Client: The target is a nematode protein-disulfide reductase: MAEKLKGKTLMKVANGQSSKVNASEHLKNKVVALYFSAHWCPPCRSFTPVLKDFYEEVGDKDFEVIFVSFDRSEADLATYLNEAHGDWCYLPFGDPLIRELSELYNVQGIPALVVINPAGEVVTNNGRAEVMGQMSIPPSEVLKKWKADCGI

The starting design is a 64-residue minibinder: GPSDEYELRSKDGIVVIYTRDELREFLSRLSEYSEEELEEFLSNYAEEDRQKILRYLREYEREQ

Co-folded model of the target and the binder:
């Protein structure tokens, strides 16, 4: 887990409702995909349902997504979550971690899917392309590869 | 691959990255906008990127 996330609170969606989870406990021993995205971003809106299908196929035992929103209001973030996102984690609007994570992982544009190991090191900066199936690889095989690269 | 990625910069400086197919789908939707809708959409982009979008849109429309 990235140092910036230690001891922090994330929001987790379940059955259309958000609740707080402790990042250290919830992310323990998981591959984590940091998803940088915004509702106003057209390719983000195209990619989010593909990531949702990926997430639903692999489940969240060994894998978690954290939505890091570049939306410009709390209302826009909530609308995007409700319309398109899976039951994964997100940072609430205004959380300083939004900027801190984008800087830490040198996110230069959106949509971006940065996959990190439990120590917070980058496994791949090309998670968007890997989820999109450029190589025609099923989601379970993609996660298997990421886990191998993480040492788990 | 990186060969078909297109970047458009929002008014607040955020880069949005399109694949070729995503850009074409987006331009298809823009081609159906009214002038008012198009101007509202373009207000979200920096001036240089506004001109880039308009150029891409003209090229897309010529291909149809």

Where do they meet?

Consultant: At a site formed by the target's loop residues W40, C41, F70, R72 and Q108 to P111, and its helical residues P42, P43, S46 and R128. The binder's second strand lies across it, with V15 and I17 hydrogen bonding, backbone to backbone, with the target's I110. Everything said here about binding comes from computed structures, and none of it is measured. Each variant is compared with the incumbent, the best design up to that point.

Client: What about E22R+Y45Q? The binder's E22, in the first helix, packs against the target's P43 and forms a salt bridge with R128, while its loop residue Y45 only grazes P42.

Consultant: This is expected to reduce affinity. R22 rests against the target's S46, and Q45 makes no lasting contact. The binder's E5 takes over the salt bridge, but I17 loses its backbone hydrogen bond to R128. Placing a positive charge beside that arginine may be the cost.

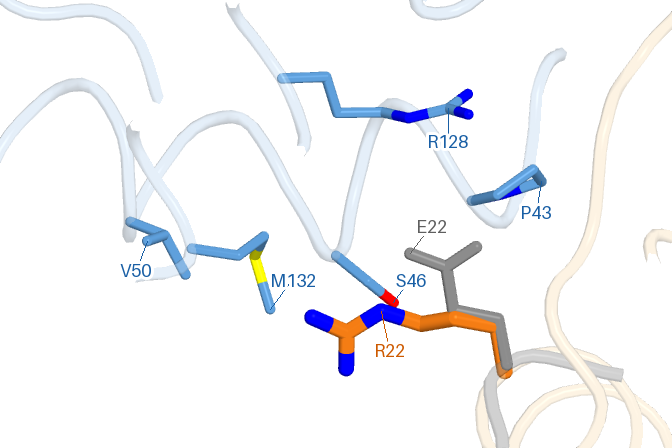
E22R near the target's P43, S46 and R128, with the old side chain gray, the new one orange and target residues blue. The close-ups each come from a single predicted structure, whose polar contacts are dashed; the description keeps to bonds found in a majority of the models.

Client: And I17E+E22W? The binder's I17 lies against the target's G109, and its backbone bonds to both I110 and R128.

Consultant: The variant is far inferior by the score, and no reliable pose emerges. A charge on the pairing strand could be hard to accommodate, as could a bulky tryptophan at 22.

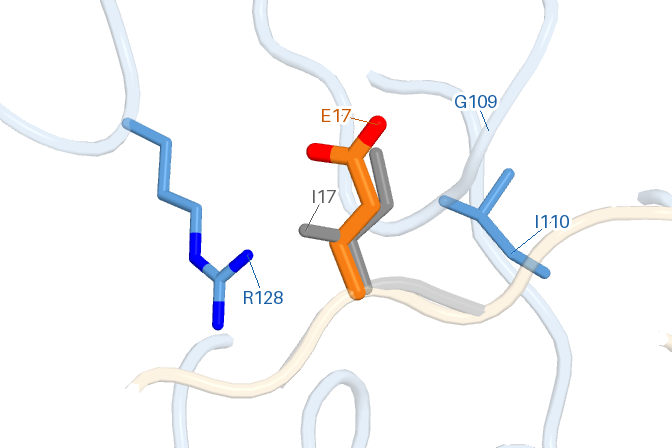
I17E with the target's G109, I110 and R128.

Client: E22K+R29K again replaces the partner of the target's R128, along with a first-helix arginine that has no steady contact.

Consultant: The pair is predicted to be strongly deleterious, leaving the binder's placement uncertain. R29K is conservative, so I suspect the charge reversal next to R128.

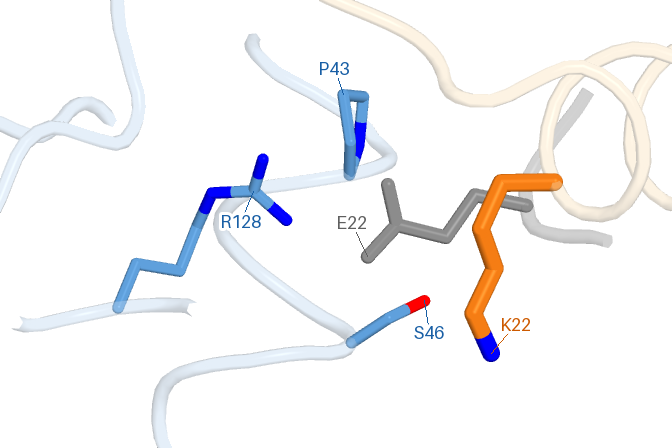
E22K with the target's P43, S46 and R128.

Client: What if the residues facing the target's G109 and P43 become I17V+E22M?

Consultant: Affinity is expected to fall. V17 keeps the isoleucine's contacts, while M22 touches the target's P43 and M132, leaving R128 to the binder's E5. Methionine seems the likelier cause, as it offers nothing polar to that arginine.

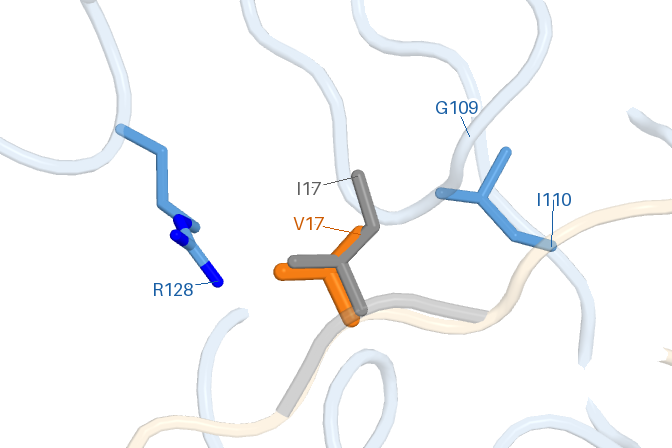
I17V with the target's G109, I110 and R128.

Client: How does G1P+Y18F fare? The binder's G1 is away from the interface, and its strand residue Y18 covers the target's P42 and P43.

Consultant: It is predicted to be neutral, so the starting design stays. P1 makes no contact, and F18 covers both prolines. Aromatic rings stack well on proline, and the hydroxyl appears dispensable.

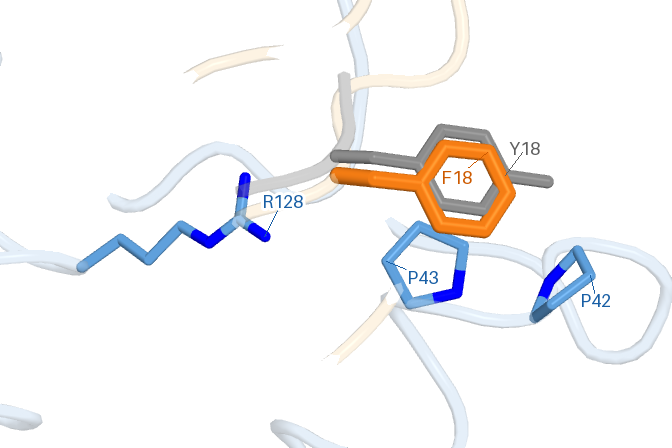
Y18F with the target's P42, P43 and R128.

Client: I17D+R29I alters the strand beside the target's G109, plus the noncontacting R29.

Consultant: That is expected to reduce affinity sharply, and the complex cannot be modelled with confidence. Aspartate is a poor strand former, and both acids at 17 accompany a lost pose, although neither comes alone.

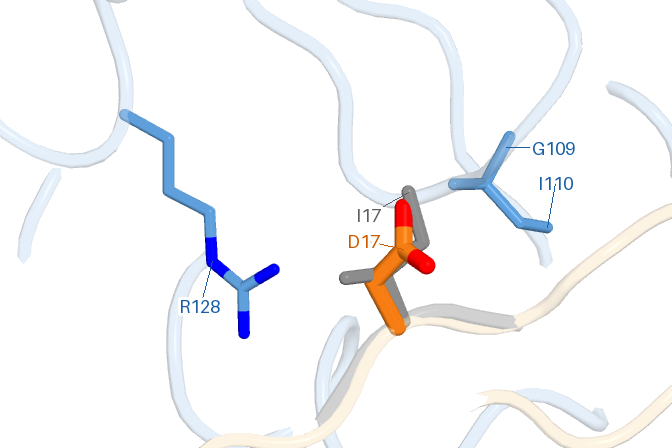
I17D with the target's G109, I110 and R128.

Client: And V15T+I17V? Both old residues touch the target's G109 and pair with I110.

Consultant: By the score, this is level with the incumbent. The packing and backbone bonds survive, probably because threonine and valine are both beta-branched and suit a strand. That also strengthens the suspicion against E22M earlier.

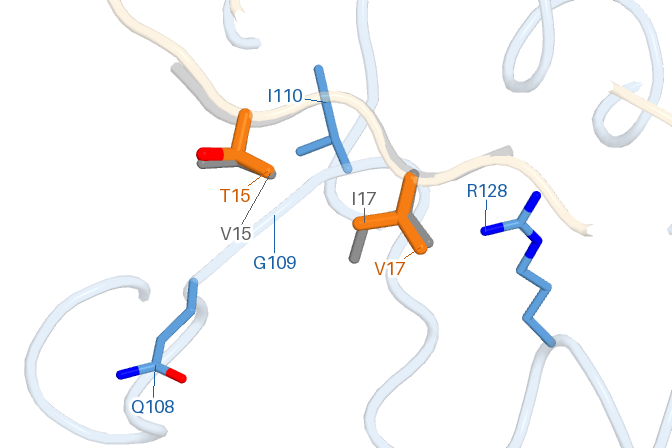
V15T and I17V with the target's Q108, G109, I110 and R128.

Client: In I14A+T19P, the binder's I14 starts out nestled among the target's W40, F70 and I110, and its loop residue T19 brushes R128.

Consultant: The prediction is strongly deleterious, with no dependable binding mode. Alanine would leave that hydrophobic patch underfilled, but proline could also distort the backbone just past the strand.

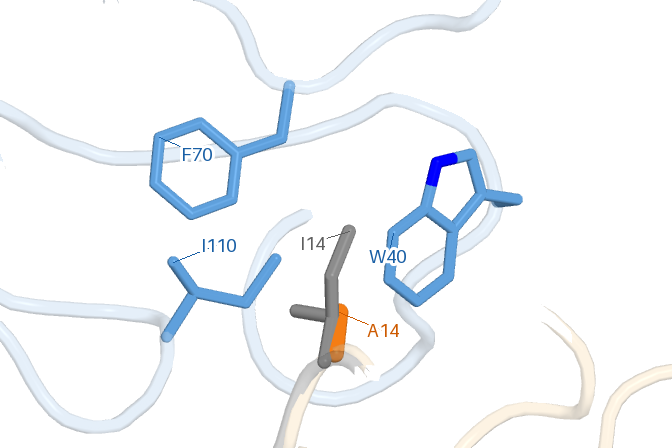
I14A with the target's W40, F70 and I110.

Client: What about V16A+R29S? The binder's V16 sits against the target's W40 and P43, whereas R29 has no stable partner.

Consultant: It is inferior by the score. A16 touches the target's W40 and C41 but no longer reaches P43, and S29 contacts nothing. The binder's Y45 gains a hydrogen bond to the W40 backbone, apparently too little to offset thinner packing.

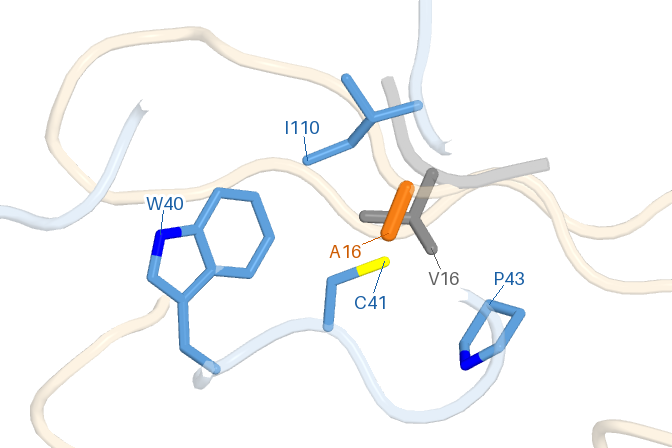
V16A with the target's W40, C41, P43 and I110.

Client: K11R+Y18F combines a loop lysine lacking steady contacts with the ring over the target's prolines.

Consultant: This is expected to enhance affinity, and it becomes the incumbent. F18 keeps both proline contacts, while R11 comes close to the target's R72, a like charge. The contacts do not explain the gain, particularly as Y18F is neutral alongside G1P.

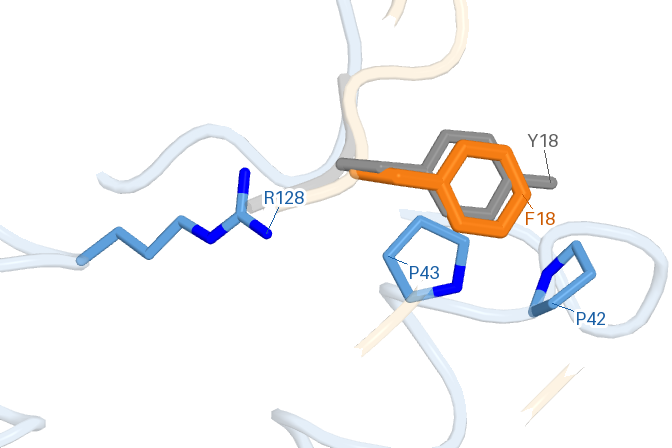
Y18F with the target's P42, P43 and R128.

Client: How about N44D+E47P? The binder's N44, in the second helix, hydrogen bonds to the target's R72, and its E47, in the third, makes no lasting contact.

Consultant: The pair is predicted to be beneficial, and both changes are carried forward. D44 turns the hydrogen bond into a salt bridge with R72, a plausible source of the gain. P47 stays off the target, though it could help by stiffening the binder.

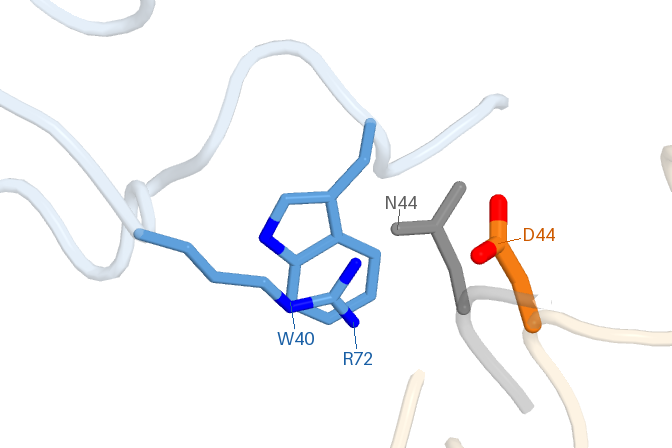
N44D with the target's W40 and R72.

Client: E22Q+Y45I takes the charge from the partner of the target's R128 and replaces a tyrosine that skims W40 and P42.

Consultant: Affinity is expected to stay about the same, and the incumbent stands. Q22 packs against the target's P43 and S46, I45 has no steady contact, and the binder's E5 pairs with R128. So the salt bridge from 22 looks replaceable, at least with a neutral polar residue there.

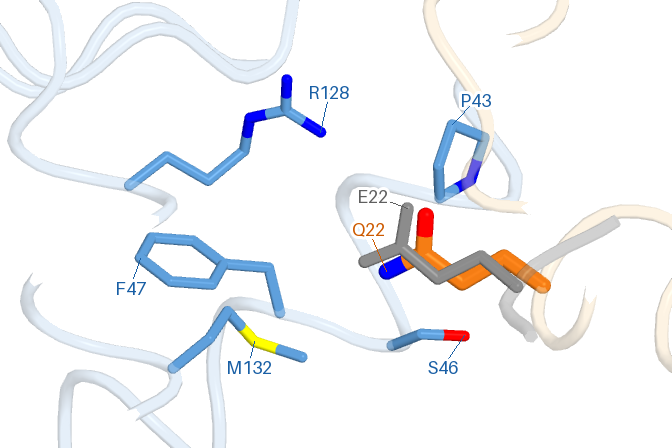
E22Q with the target's P43, S46, F47, R128 and M132.

Client: And S10A+R11K? The binder's S10, on the first strand, touches the target's W40, and R11 lies near R72.

Consultant: That is predicted to be neutral, and neither change is kept. A10 still meets W40, K11 has no regular partner, and the binder's V15 stops packing on G109. Apparently neither the serine hydroxyl nor the arginine is essential.

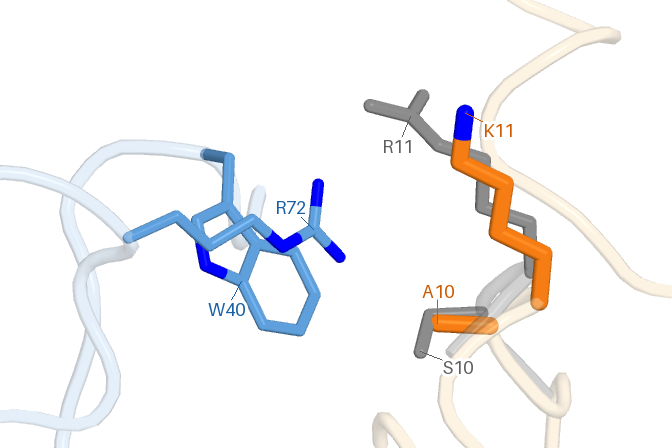
S10A and R11K with the target's W40 and R72.

Client: What does R11Q+I14N do, given R11 beside the target's R72 and I14 against W40, F70 and I110?

Consultant: It is expected to reduce affinity. N14 retains only W40, Q11 makes no steady contact, and the binder's D44 loses its salt bridge. A polar amide probably suits this greasy patch poorly, which fits the result with I14A+T19P.

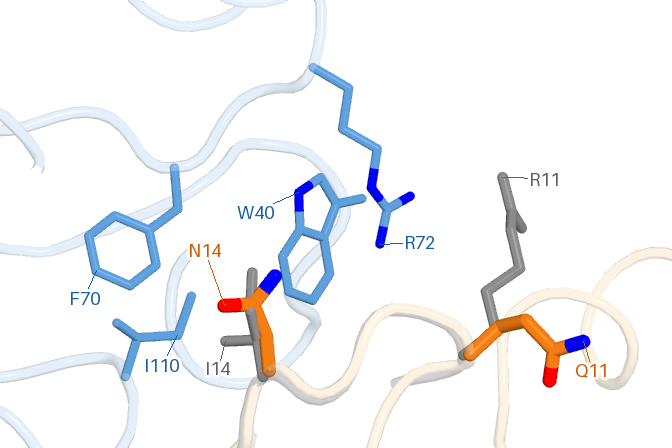
I14N and R11Q with the target's W40, F70, R72 and I110.

Client: F18I+E22H changes the ring on the target's P42 and P43 and the glutamate between P43 and R128.

Consultant: By the score it is far inferior. I18 reaches only P43, H22 lies against S46, and the binder's I17 loses its bond to R128. A branched side chain probably cannot cover the prolines as a flat ring does, though histidine may share the blame.

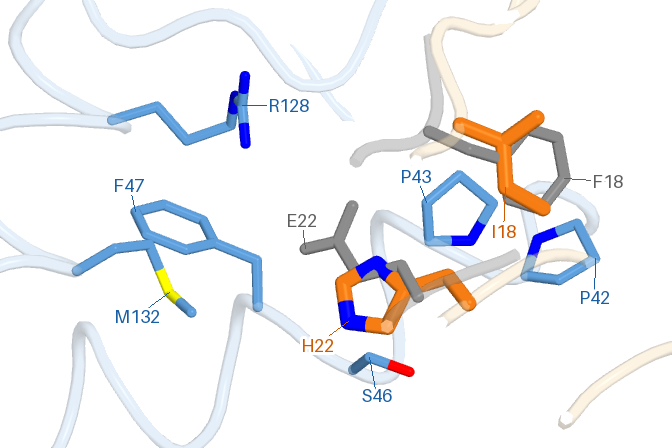
F18I and E22H with the target's P42, P43, S46, F47, R128 and M132.

Client: What about S10D+Y45R, where the serine leans on the target's W40 and the tyrosine grazes W40 and P42?

Consultant: The variant is predicted to be deleterious. D10 keeps W40 and gains a salt bridge with the target's R72, but the binder's D44 loses its own, and R45 finds no partner. The acids may compete for one arginine, trading a bridge without adding one.

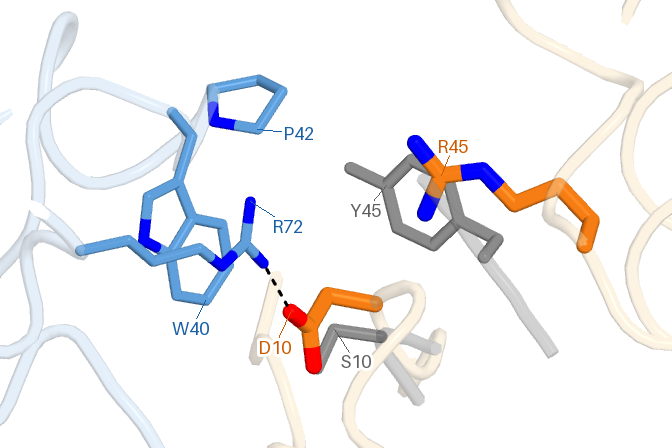
S10D and Y45R with the target's W40, P42 and R72.

Client: And F18L+E22Q, again at the contacts with the target's prolines and R128?

Consultant: A large drop in affinity is expected. L18 touches only P43, Q22 hardly reaches it, and the bond from the binder's I17 to R128 disappears. Since E22Q is tolerated alongside Y45I, losing the aromatic ring is the likelier cause.

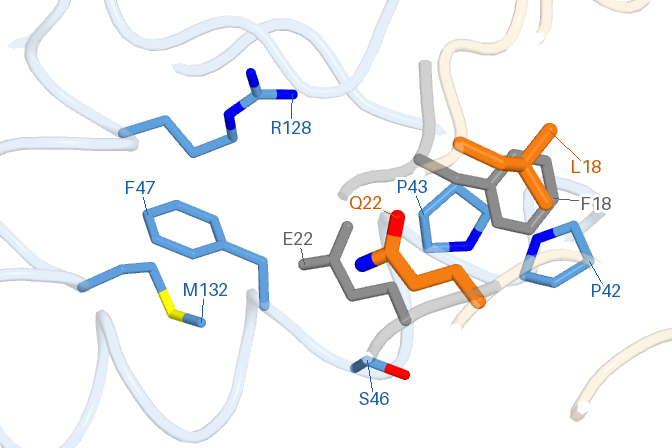
F18L and E22Q with the target's P42, P43, S46, F47, R128 and M132.

Client: R11G+E22K replaces the binder's neighbors of the target's R72 and R128.

Consultant: It is predicted to be severely deleterious, without a trustworthy pose. Glycine may loosen the loop, but both variants containing K22 behave this way, suggesting repulsion from R128.

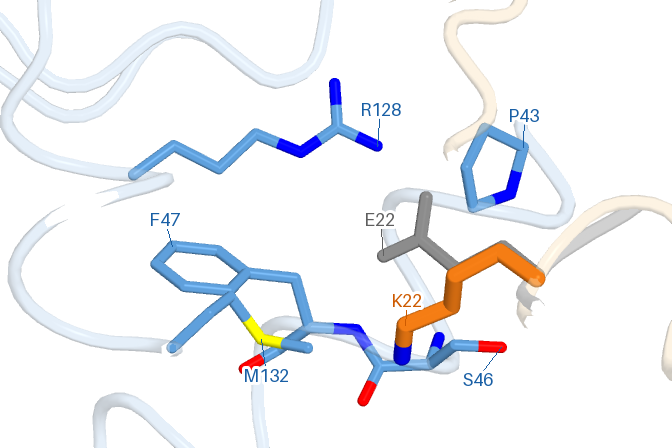
E22K with the target's P43, S46, F47, R128 and M132, the variant laid onto the earlier design's pose.

Client: How does L8F+F41H fare? The binder's L8, on the first strand, has no steady contact, and its F41, in the second helix, touches the target's P42.

Consultant: It is superior by the score and becomes the incumbent. Neither F8 nor H41 holds a contact with the target, while the binder's E22 gains one with S46. That hardly accounts for the gain, which might come from repacking within the binder.

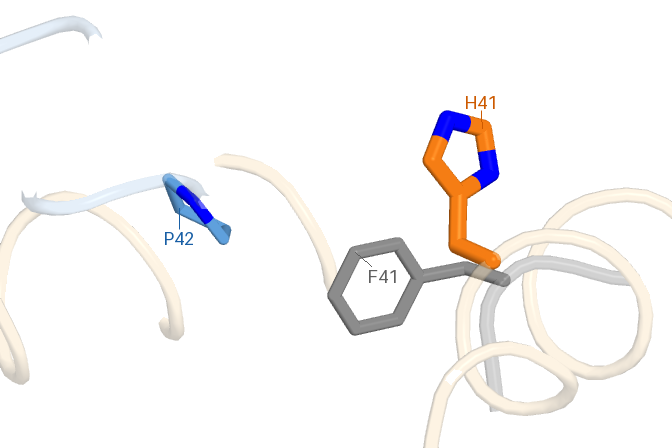
F41H with the target's P42.

Client: Which design is best overall?

Consultant: That one, carrying L8F+K11R+Y18F+F41H+N44D+E47P. It is far superior to the start by the score, and its interface is predicted with confidence: GPSDEYEFRSRDGIVVIFTRDELREFLSRLSEYSEEELEEHLSDYAPEDRQKILRYLREYEREQ

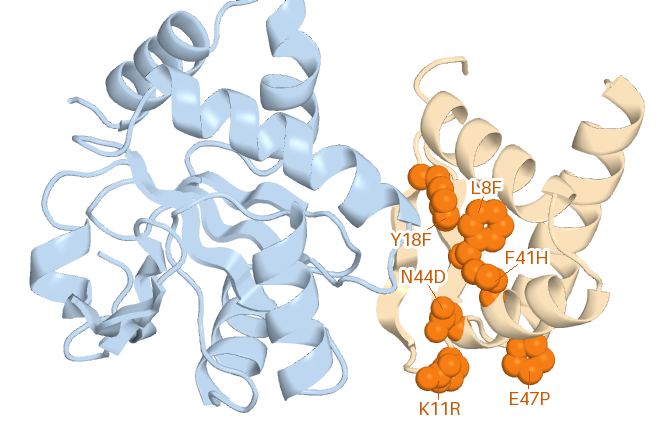
The whole final complex, with the target pale blue, the binder pale orange and side chains that differ from the start as orange spheres.

Client: So what does this target want from a binder?

Consultant: The predictions favor a strand that pairs with the target's I110 through binder positions 15 and 17, where uncharged beta-branched residues fit. They favor isoleucine at 14 against W40, F70 and I110, valine at 16 against W40 and P43, and an aromatic ring at 18 over P42 and P43, with the binder's F26 also on P42.

Around that core, they favor acids at binder positions 12 and 44 for the target's R72, and glutamate at 22 for R128, with glutamine tolerated. They disfavor positive charge at 22, acids at 17, small or polar residues at 14, alanine at 16, aliphatic residues at 18 and perhaps another acid at 10. Because the changes all come in pairs, these preferences are inferences, firmest where several variants agree.